Researcher: The target is a DUF45 domain-containing protein from Legionella pneumophila.

Target sequence: MIDDSKAKPQVKLVRGQLQIIASRNIEHRRQLLSDWYKQKAFEVFSKRLDQLLSTAPWIKECPSINLRAMRSRWGSCAVNGKITLNTHLIKAPIACIDYVILHELCHHFEHNHSDKFYRLLNQVSPNWKQVKQYLDKAANLYLMT

Starting minibinder: MTKEEFMVDLASLVLPEDKEIFEKAFLNGGDPEAAYKALAEKYNEEFLKELFEFVKKLAEEQQ

Modelled complex:
């Protein structure tokens, strides 16, 4: 490795190959991985949201997405309609990602977890109980570590 | 940073229960394709595929 204590470390994709600028700073390498992880999560979640909007006719405008690493929940929906998704959700299968997005989209229709909310959720995500059971188990593994 | 140290960082991106399968795939002559297939239904496929390709390219560049 070239000594590069003065150089800016970076990870780049060049012609289909990752290029790592030589760096011995372990915290910087961890930050680069974290940035890649967040960027990948945003790309996947945005694509899934776009595809799922066709099943959510009560949504008039595509909501904005924010990412947070959260300890106790997979997602939330603000009063203004902004959806926050847990960055760690990127690890989960597409069905789990879809369920969480659909859950938050249902909050655009009904803020509370009422009978109306669950009727809508059942309509758009009929297997949600199985997916929720999986995510509840995974939360103990993902969010607490 | 050694390959082993970086591999530990990359393994932190999978579930704790899967870290051994992931690490064995890329160290000590493992089988990345078998490991990918074993994990594929538990993870987002785009995420898992990119993670495996990233590690695979790093392993090749260190040879």
């Amino acid at each position: 490795m070239i000594d590069d204590s003065k150089a800016k470390p970076q990870v780049k994709l060049v012609r289909g190959q990752l290029q790592i600028i030589a760096s011995r700073n372990i915290e910087h390498r961890r930050q680069l991985l974290s940035d890649w992880y967040k960027q990948k999560a945003f790309e996947v979640f945005s694509k899934r949201l776009d595809q799922l909007l066709s099943t959510a006719p009560w949504i008039k405008e595509c909501p904005s997405i924010n990412l947070r690493a959260m300890r106790s929940r997979w997602g939330s929906c603000a009063v203004n309609g902004k959806i926050t998704l847990n960055t760690h959700l990127i690890k989960a299968p597409i069905a789990c990602i879809d369920y969480v997005i659909l859950h938050e989209l249902c909050h655009h229709f009904e803020h509370n977890h009422s009978d109306k909310f669950y009727r809508l959720l059942n309509q758009v995500s009929p297997n949600w109980k199985q997916v929720k059971q999986y995510l509840d188990k995974a939360a103990n593994l993902y969010l607490m570590t | 940073m050694t390959k082993e140290e970086f591999m530990v960082d990359l393994a932190s991106l999978v579930l704790p229960e899967d870290k051994e399968i992931f690490e064995k795939a890329f160290l000590n002559g493992g089988d990345p394709e078998a490991a990918y297939k074993a994990l594929a239904e538990k993870y987002n496929e785009e995420f898992l595929k990119e993670l495996f390709e990233f590690v695979k390219k790093l392993a090749e560049e260190q040879q």

Every structure and binding outcome here is predicted rather than measured.

What does Val55Ile, in the binder's helix 4, do?

Modeller: It scores about level with the start, which remains the working design. Val55 has no consistent contact with the target. The variant cannot be placed confidently, so what isoleucine's extra methyl group does is unclear.

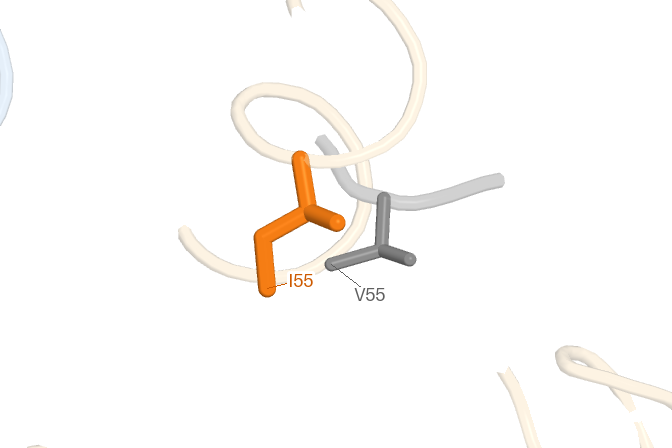
Val55Ile, with the old side chain gray and the new one orange; target residues, blue in close-ups, are too distant to appear. In every panel, a dashed line is a polar contact in that particular model; the text follows the consensus of the predictions, so the two can differ.

Researcher: And Asn44His + Phe47Ile, in a loop and helix 4?

Modeller: Predicted binding is about unchanged, and neither is kept. Binder Asn44 lies against target Ile90 and Ile97 and makes backbone hydrogen bonds with Lys91 and Ala92. Binder Phe47 nestles among target Trp36, Tyr37, Ile90 and Lys91. Isoleucine may be a passable hydrophobic substitute, but the variant's pose is uncertain.

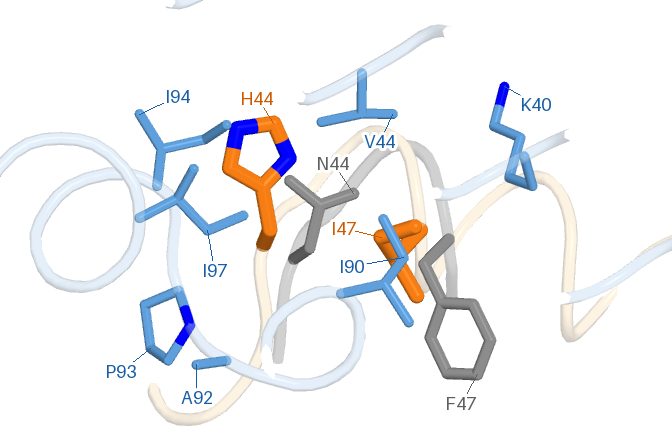
Asn44His + Phe47Ile overlaid on the earlier pose, near target Ile90, Ala92 and Ile97.

Researcher: What about Asp9Glu + Glu46Arg, in helices 1 and 4?

Modeller: The pair scores below the working design. Binder Asp9 and Glu46 form salt bridges with target Arg30 and Lys47, respectively. One mutation lengthens an acid, and the other could put a positive charge beside a lysine. Either might hurt, and no reliable pose emerges.

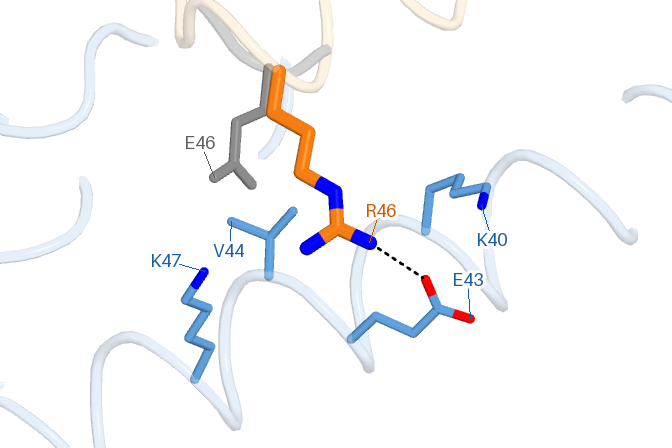
Glu46Arg with target Lys40, Glu43, Val44 and Lys47.

Researcher: How does Asp9Lys fare?

Modeller: It is predicted to impair binding. The new contacts are unresolved, but lysine cannot replace the salt bridge to target Arg30 and may repel that residue.

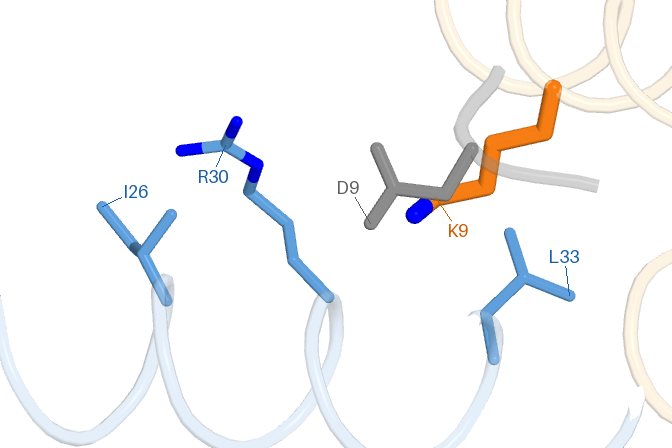
Asp9Lys with target Ile26, Arg30 and Leu33.

Researcher: The next step is Pro32Ile + Glu41Ser, both in helix 3.

Modeller: It scores about the same and is set aside. Binder Glu41 only grazes target Pro93, while Pro32 and both replacements make no steady target contact, which may explain the indifference. Elsewhere, binder Asp9 replaces Leu10 against target Leu33.

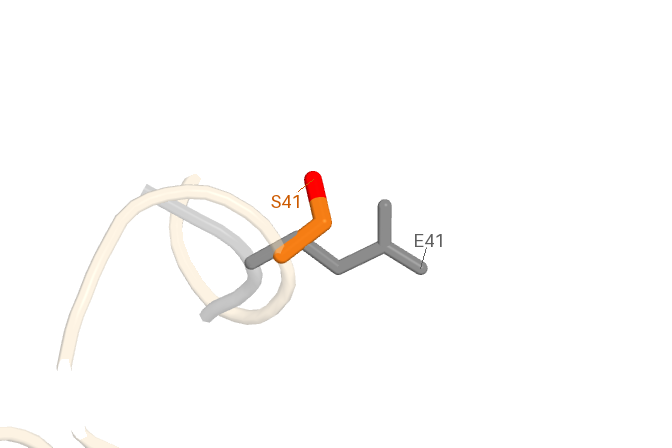
Glu41Ser, with the old binder overlaid on the new pose and no target residue close enough to draw.

Researcher: What of Ser12Asn + Phe47Ser, in helices 1 and 4?

Modeller: That is a poorer predicted binder, with no dependable pose. Binder Ser12 merely brushes target Lys91, so losing the large ring of binder Phe47 seems the likelier cause, though this step doesn't separate them.

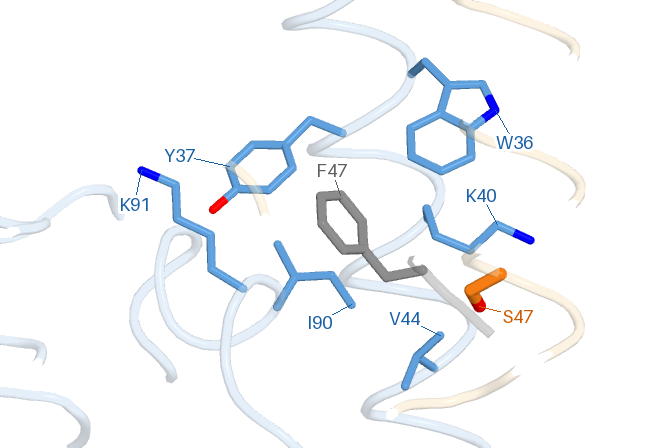
Phe47Ser with target Trp36, Tyr37, Ile90 and Lys91.

Researcher: And Phe47Asn alone?

Modeller: It scores below the working design. Its placement is uncertain, but a polar amide probably suits the aromatic surface of target Trp36 and Tyr37 poorly. With the isoleucine and serine variants, this suggests binder position 47 prefers a hydrophobic side chain.

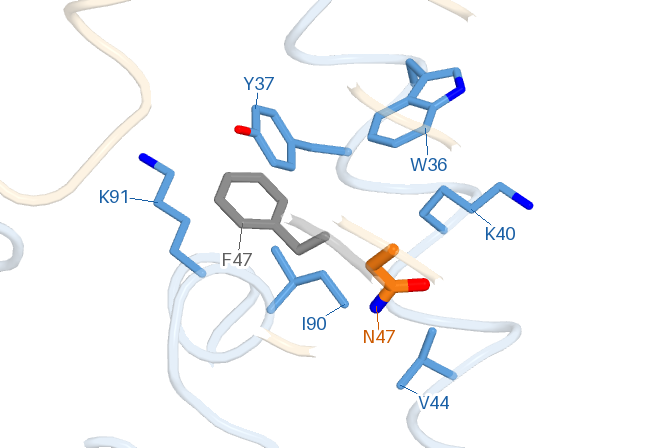
Phe47Asn with target Trp36, Tyr37, Ile90 and Lys91.

Researcher: Further along helix 4, what does Leu51Val + Phe54Asp do?

Modeller: It is predicted to impair binding. Binder Leu51 rests on target Trp36, and binder Phe54 on target Leu18. Shortening one and making the other charged could weaken hydrophobic packing, but there is no trustworthy pose to confirm that.

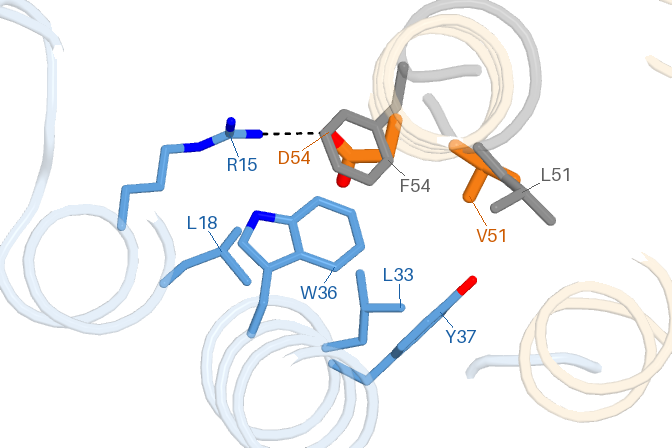
Leu51Val + Phe54Asp with target Leu18, Leu33 and Trp36.

Researcher: Back in helix 1, how about Asp9Gln?

Modeller: It scores below the working design, with its pose unsettled. Glutamine can hydrogen bond but lacks the charge for a salt bridge with target Arg30. Like the lysine variant, it suggests an acid is useful here in the starting design.

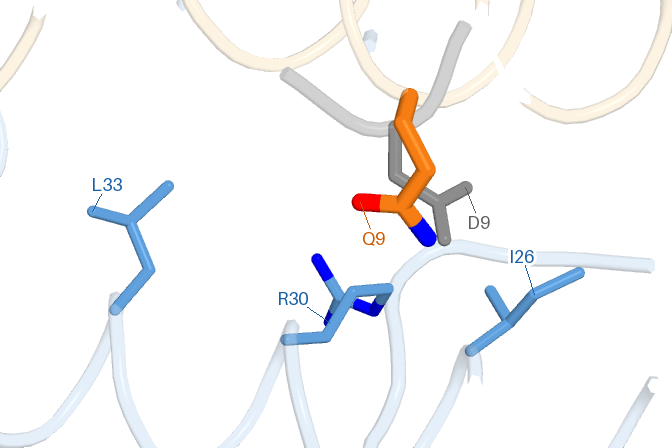
Asp9Gln with target Ile26, Arg30 and Leu33.

Researcher: And Glu17Gln, in the loop after helix 1?

Modeller: It scores far above the start and becomes the working design. Binder Glu17 only skims target Leu141, whereas Gln17 packs against target Met144. A neutral amide may be easier than a charge to seat beside these hydrophobic residues.

The pose also shifts. Binder Leu13 moves from target Tyr37 to Arg30, and binder Val14 and Pro16 pick up target Tyr37 and Met144, respectively. Binder Leu15 leaves target Tyr142. Even binder Asp9's salt bridge disappears, so it is not indispensable in every pose.

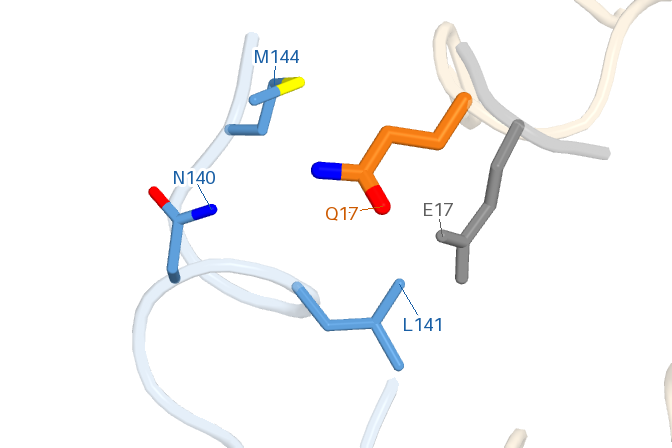
Glu17Gln, with the old binder overlaid on the new pose, near target Asn140, Leu141 and Met144.

Researcher: With Gln17 in place, what does Phe6Ile + Glu23Lys do, in helices 1 and 2?

Modeller: It gives a better predicted binder, and both mutations join the working design. Binder Phe6 touches target Arg29, while the smaller, branched Ile6 reaches Ile26 too. Binder Met1 gains target Ile26, binder Leu10 meets target Arg30, and the Asp9 salt bridge returns. Helix 1 may therefore sit more snugly. Binder position 23 has no steady target contact before or after, but its charge reversal could still contribute.

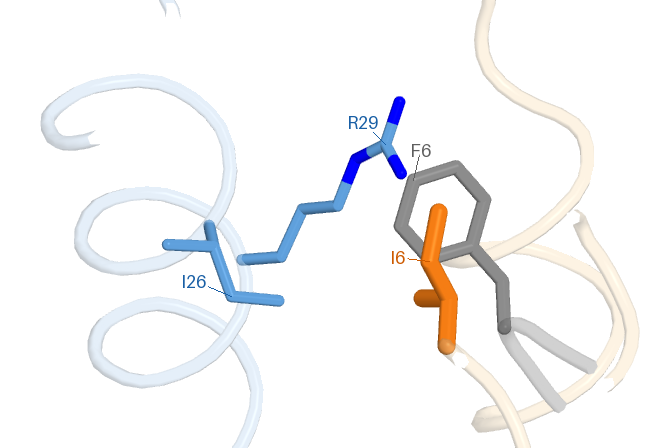
Phe6Ile with target Ile26 and Arg29.

Researcher: What happens with Phe54Ser, in helix 4?

Modeller: It scores far below the working design. Binder Phe54 now covers target Leu33 and Trp36. Serine still touches Trp36 and hydrogen bonds to it, but loses Leu33. The new bond apparently cannot repay the loss of a broad hydrophobic surface.

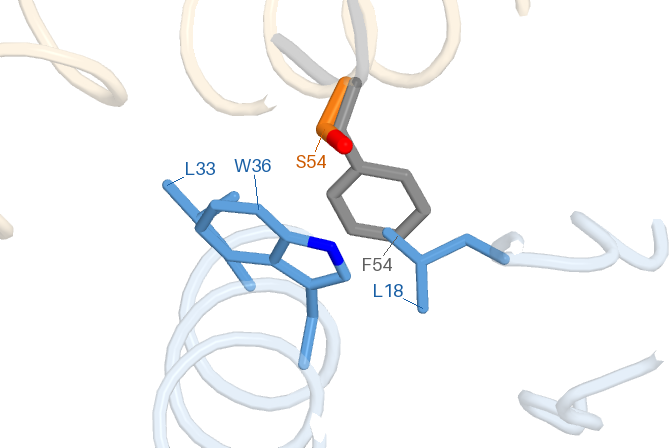
Phe54Ser, with the old binder overlaid on the new pose, near target Leu18, Leu33 and Trp36.

Researcher: And Asn44Pro, in the loop before helix 4?

Modeller: It is predicted to impair binding severely. Binder Asn44 hydrogen bonds to the backbone of target Lys91 and Ala92, whereas proline simply rests on target Ile94. Proline has no backbone NH and restricts the loop's shape, which may upset this pairing. Farther away, binder Met1 and Ile6 lose target Ile26 and Arg29, respectively, and binder Val14 loses its backbone hydrogen bond to target Lys91.

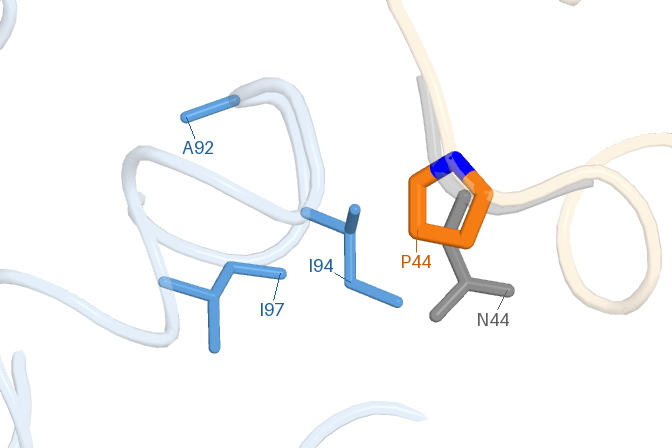
Asn44Pro, with the old binder overlaid on the new pose, near target Ala92, Ile94 and Ile97.

Researcher: How about Leu15Phe, in the loop after helix 1?

Modeller: It scores on a par with the working design, so leucine stays. Either side chain lies against target Lys91, and the ring seems to add little. Binder Phe47 gains target Lys40, while binder Tyr43 loses target Lys91.

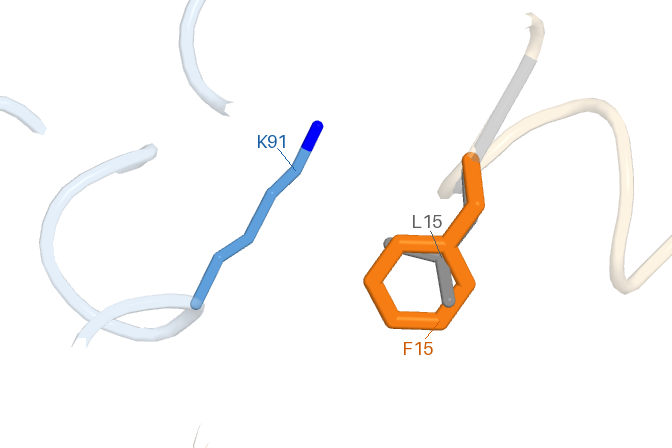
Leu15Phe with target Lys91.

Researcher: What does Asp9Glu + Glu50Asp do, in helices 1 and 4?

Modeller: It makes a far poorer predicted binder, despite preserving both charges. Binder Glu9 keeps the salt bridge to target Arg30 but lacks Asp9's packing against Ile26. Binder Asp50, like Glu50, touches target Trp36 and forms a salt bridge with Lys40. Elsewhere, binder Pro16 loses target Thr145, and binder Gln17 loses target Leu141 and a hydrogen bond to the backbone of Asn140.

The local contacts hardly explain so large a drop. Perhaps changing the acids' reach displaces the binder, though neither mutation can be singled out.

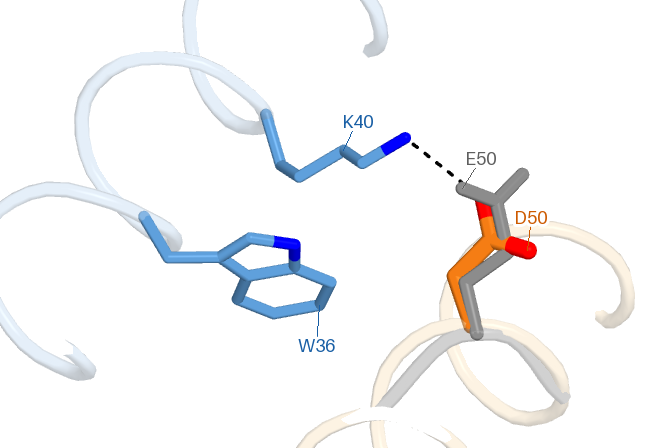
Glu50Asp, with the old binder overlaid on the new pose, near target Trp36 and Lys40.

Researcher: And Phe54Tyr + Leu58Gln, both in helix 4?

Modeller: The pair scores far below the working design. Binder Tyr54 retains the ring's contacts with target Leu33 and Trp36. Binder Leu58 packs against target Leu32 and Leu33 and makes a backbone hydrogen bond to Arg29, but Gln58 holds none of these. The binder also loses the Asp9 salt bridge and the contacts of Met1 and Ile6 with target Ile26 and Arg29, respectively. Losing the leucine is a plausible cause, though tyrosine's hydroxyl may matter too.

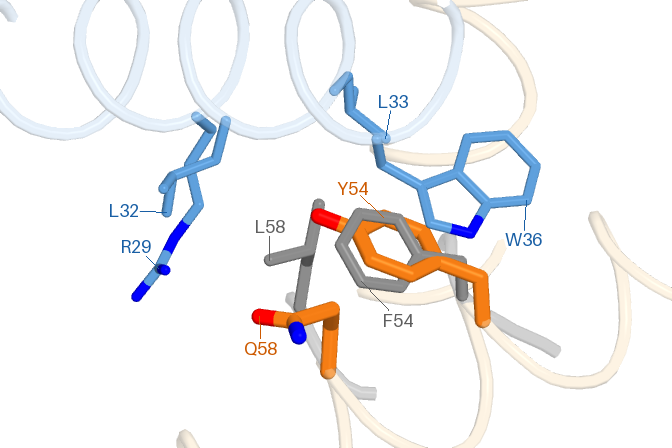
Phe54Tyr + Leu58Gln with target Arg29, Leu32, Leu33 and Trp36.

Researcher: Which design is best overall?

Modeller: The one carrying Phe6Ile + Glu17Gln + Glu23Lys. It is a far better predicted binder than the start, with a confidently modelled interface.

Final sequence: MTKEEIMVDLASLVLPQDKEIFKKAFLNGGDPEAAYKALAEKYNEEFLKELFEFVKKLAEEQQ

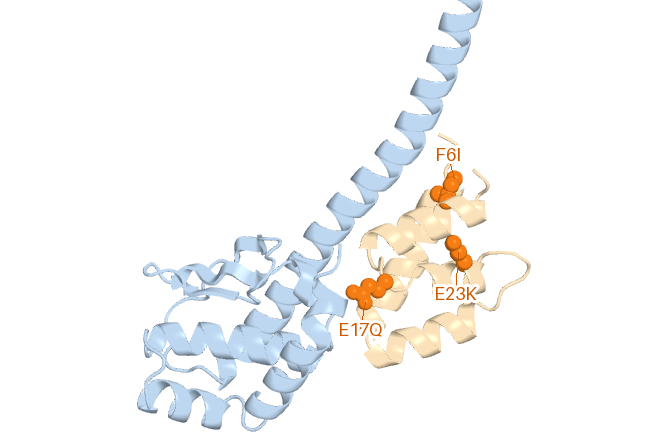
The final complex, with the target pale blue, the binder pale orange and the side chains of Phe6Ile + Glu17Gln + Glu23Lys as orange spheres.

Researcher: What does this target want from a binder?

Modeller: The predictions favor a hydrophobic face on helix 4, with binder Phe47, Leu51, Phe54 and Leu58 covering target Leu32, Leu33, Trp36 and Tyr37. On helix 1, they favor aliphatic side chains at 6, 10, 13 and 14, along the target helix from Ile26 to Tyr37. Binder Asp9 and Glu50 supply acids for target Arg30 and Lys40. In the loops, they favor neutral glutamine at binder position 17, beside target Leu141 and Met144, and a residue at 44 able to pair with the backbone of target Lys91.

They disfavor small polar residues at binder positions 47 and 54, proline at 44, and lysine or glutamine at 9. Paired mutations also suggest caution with a positive charge at 46, a polar residue at 58, and changing the lengths of the acids at 9 and 50.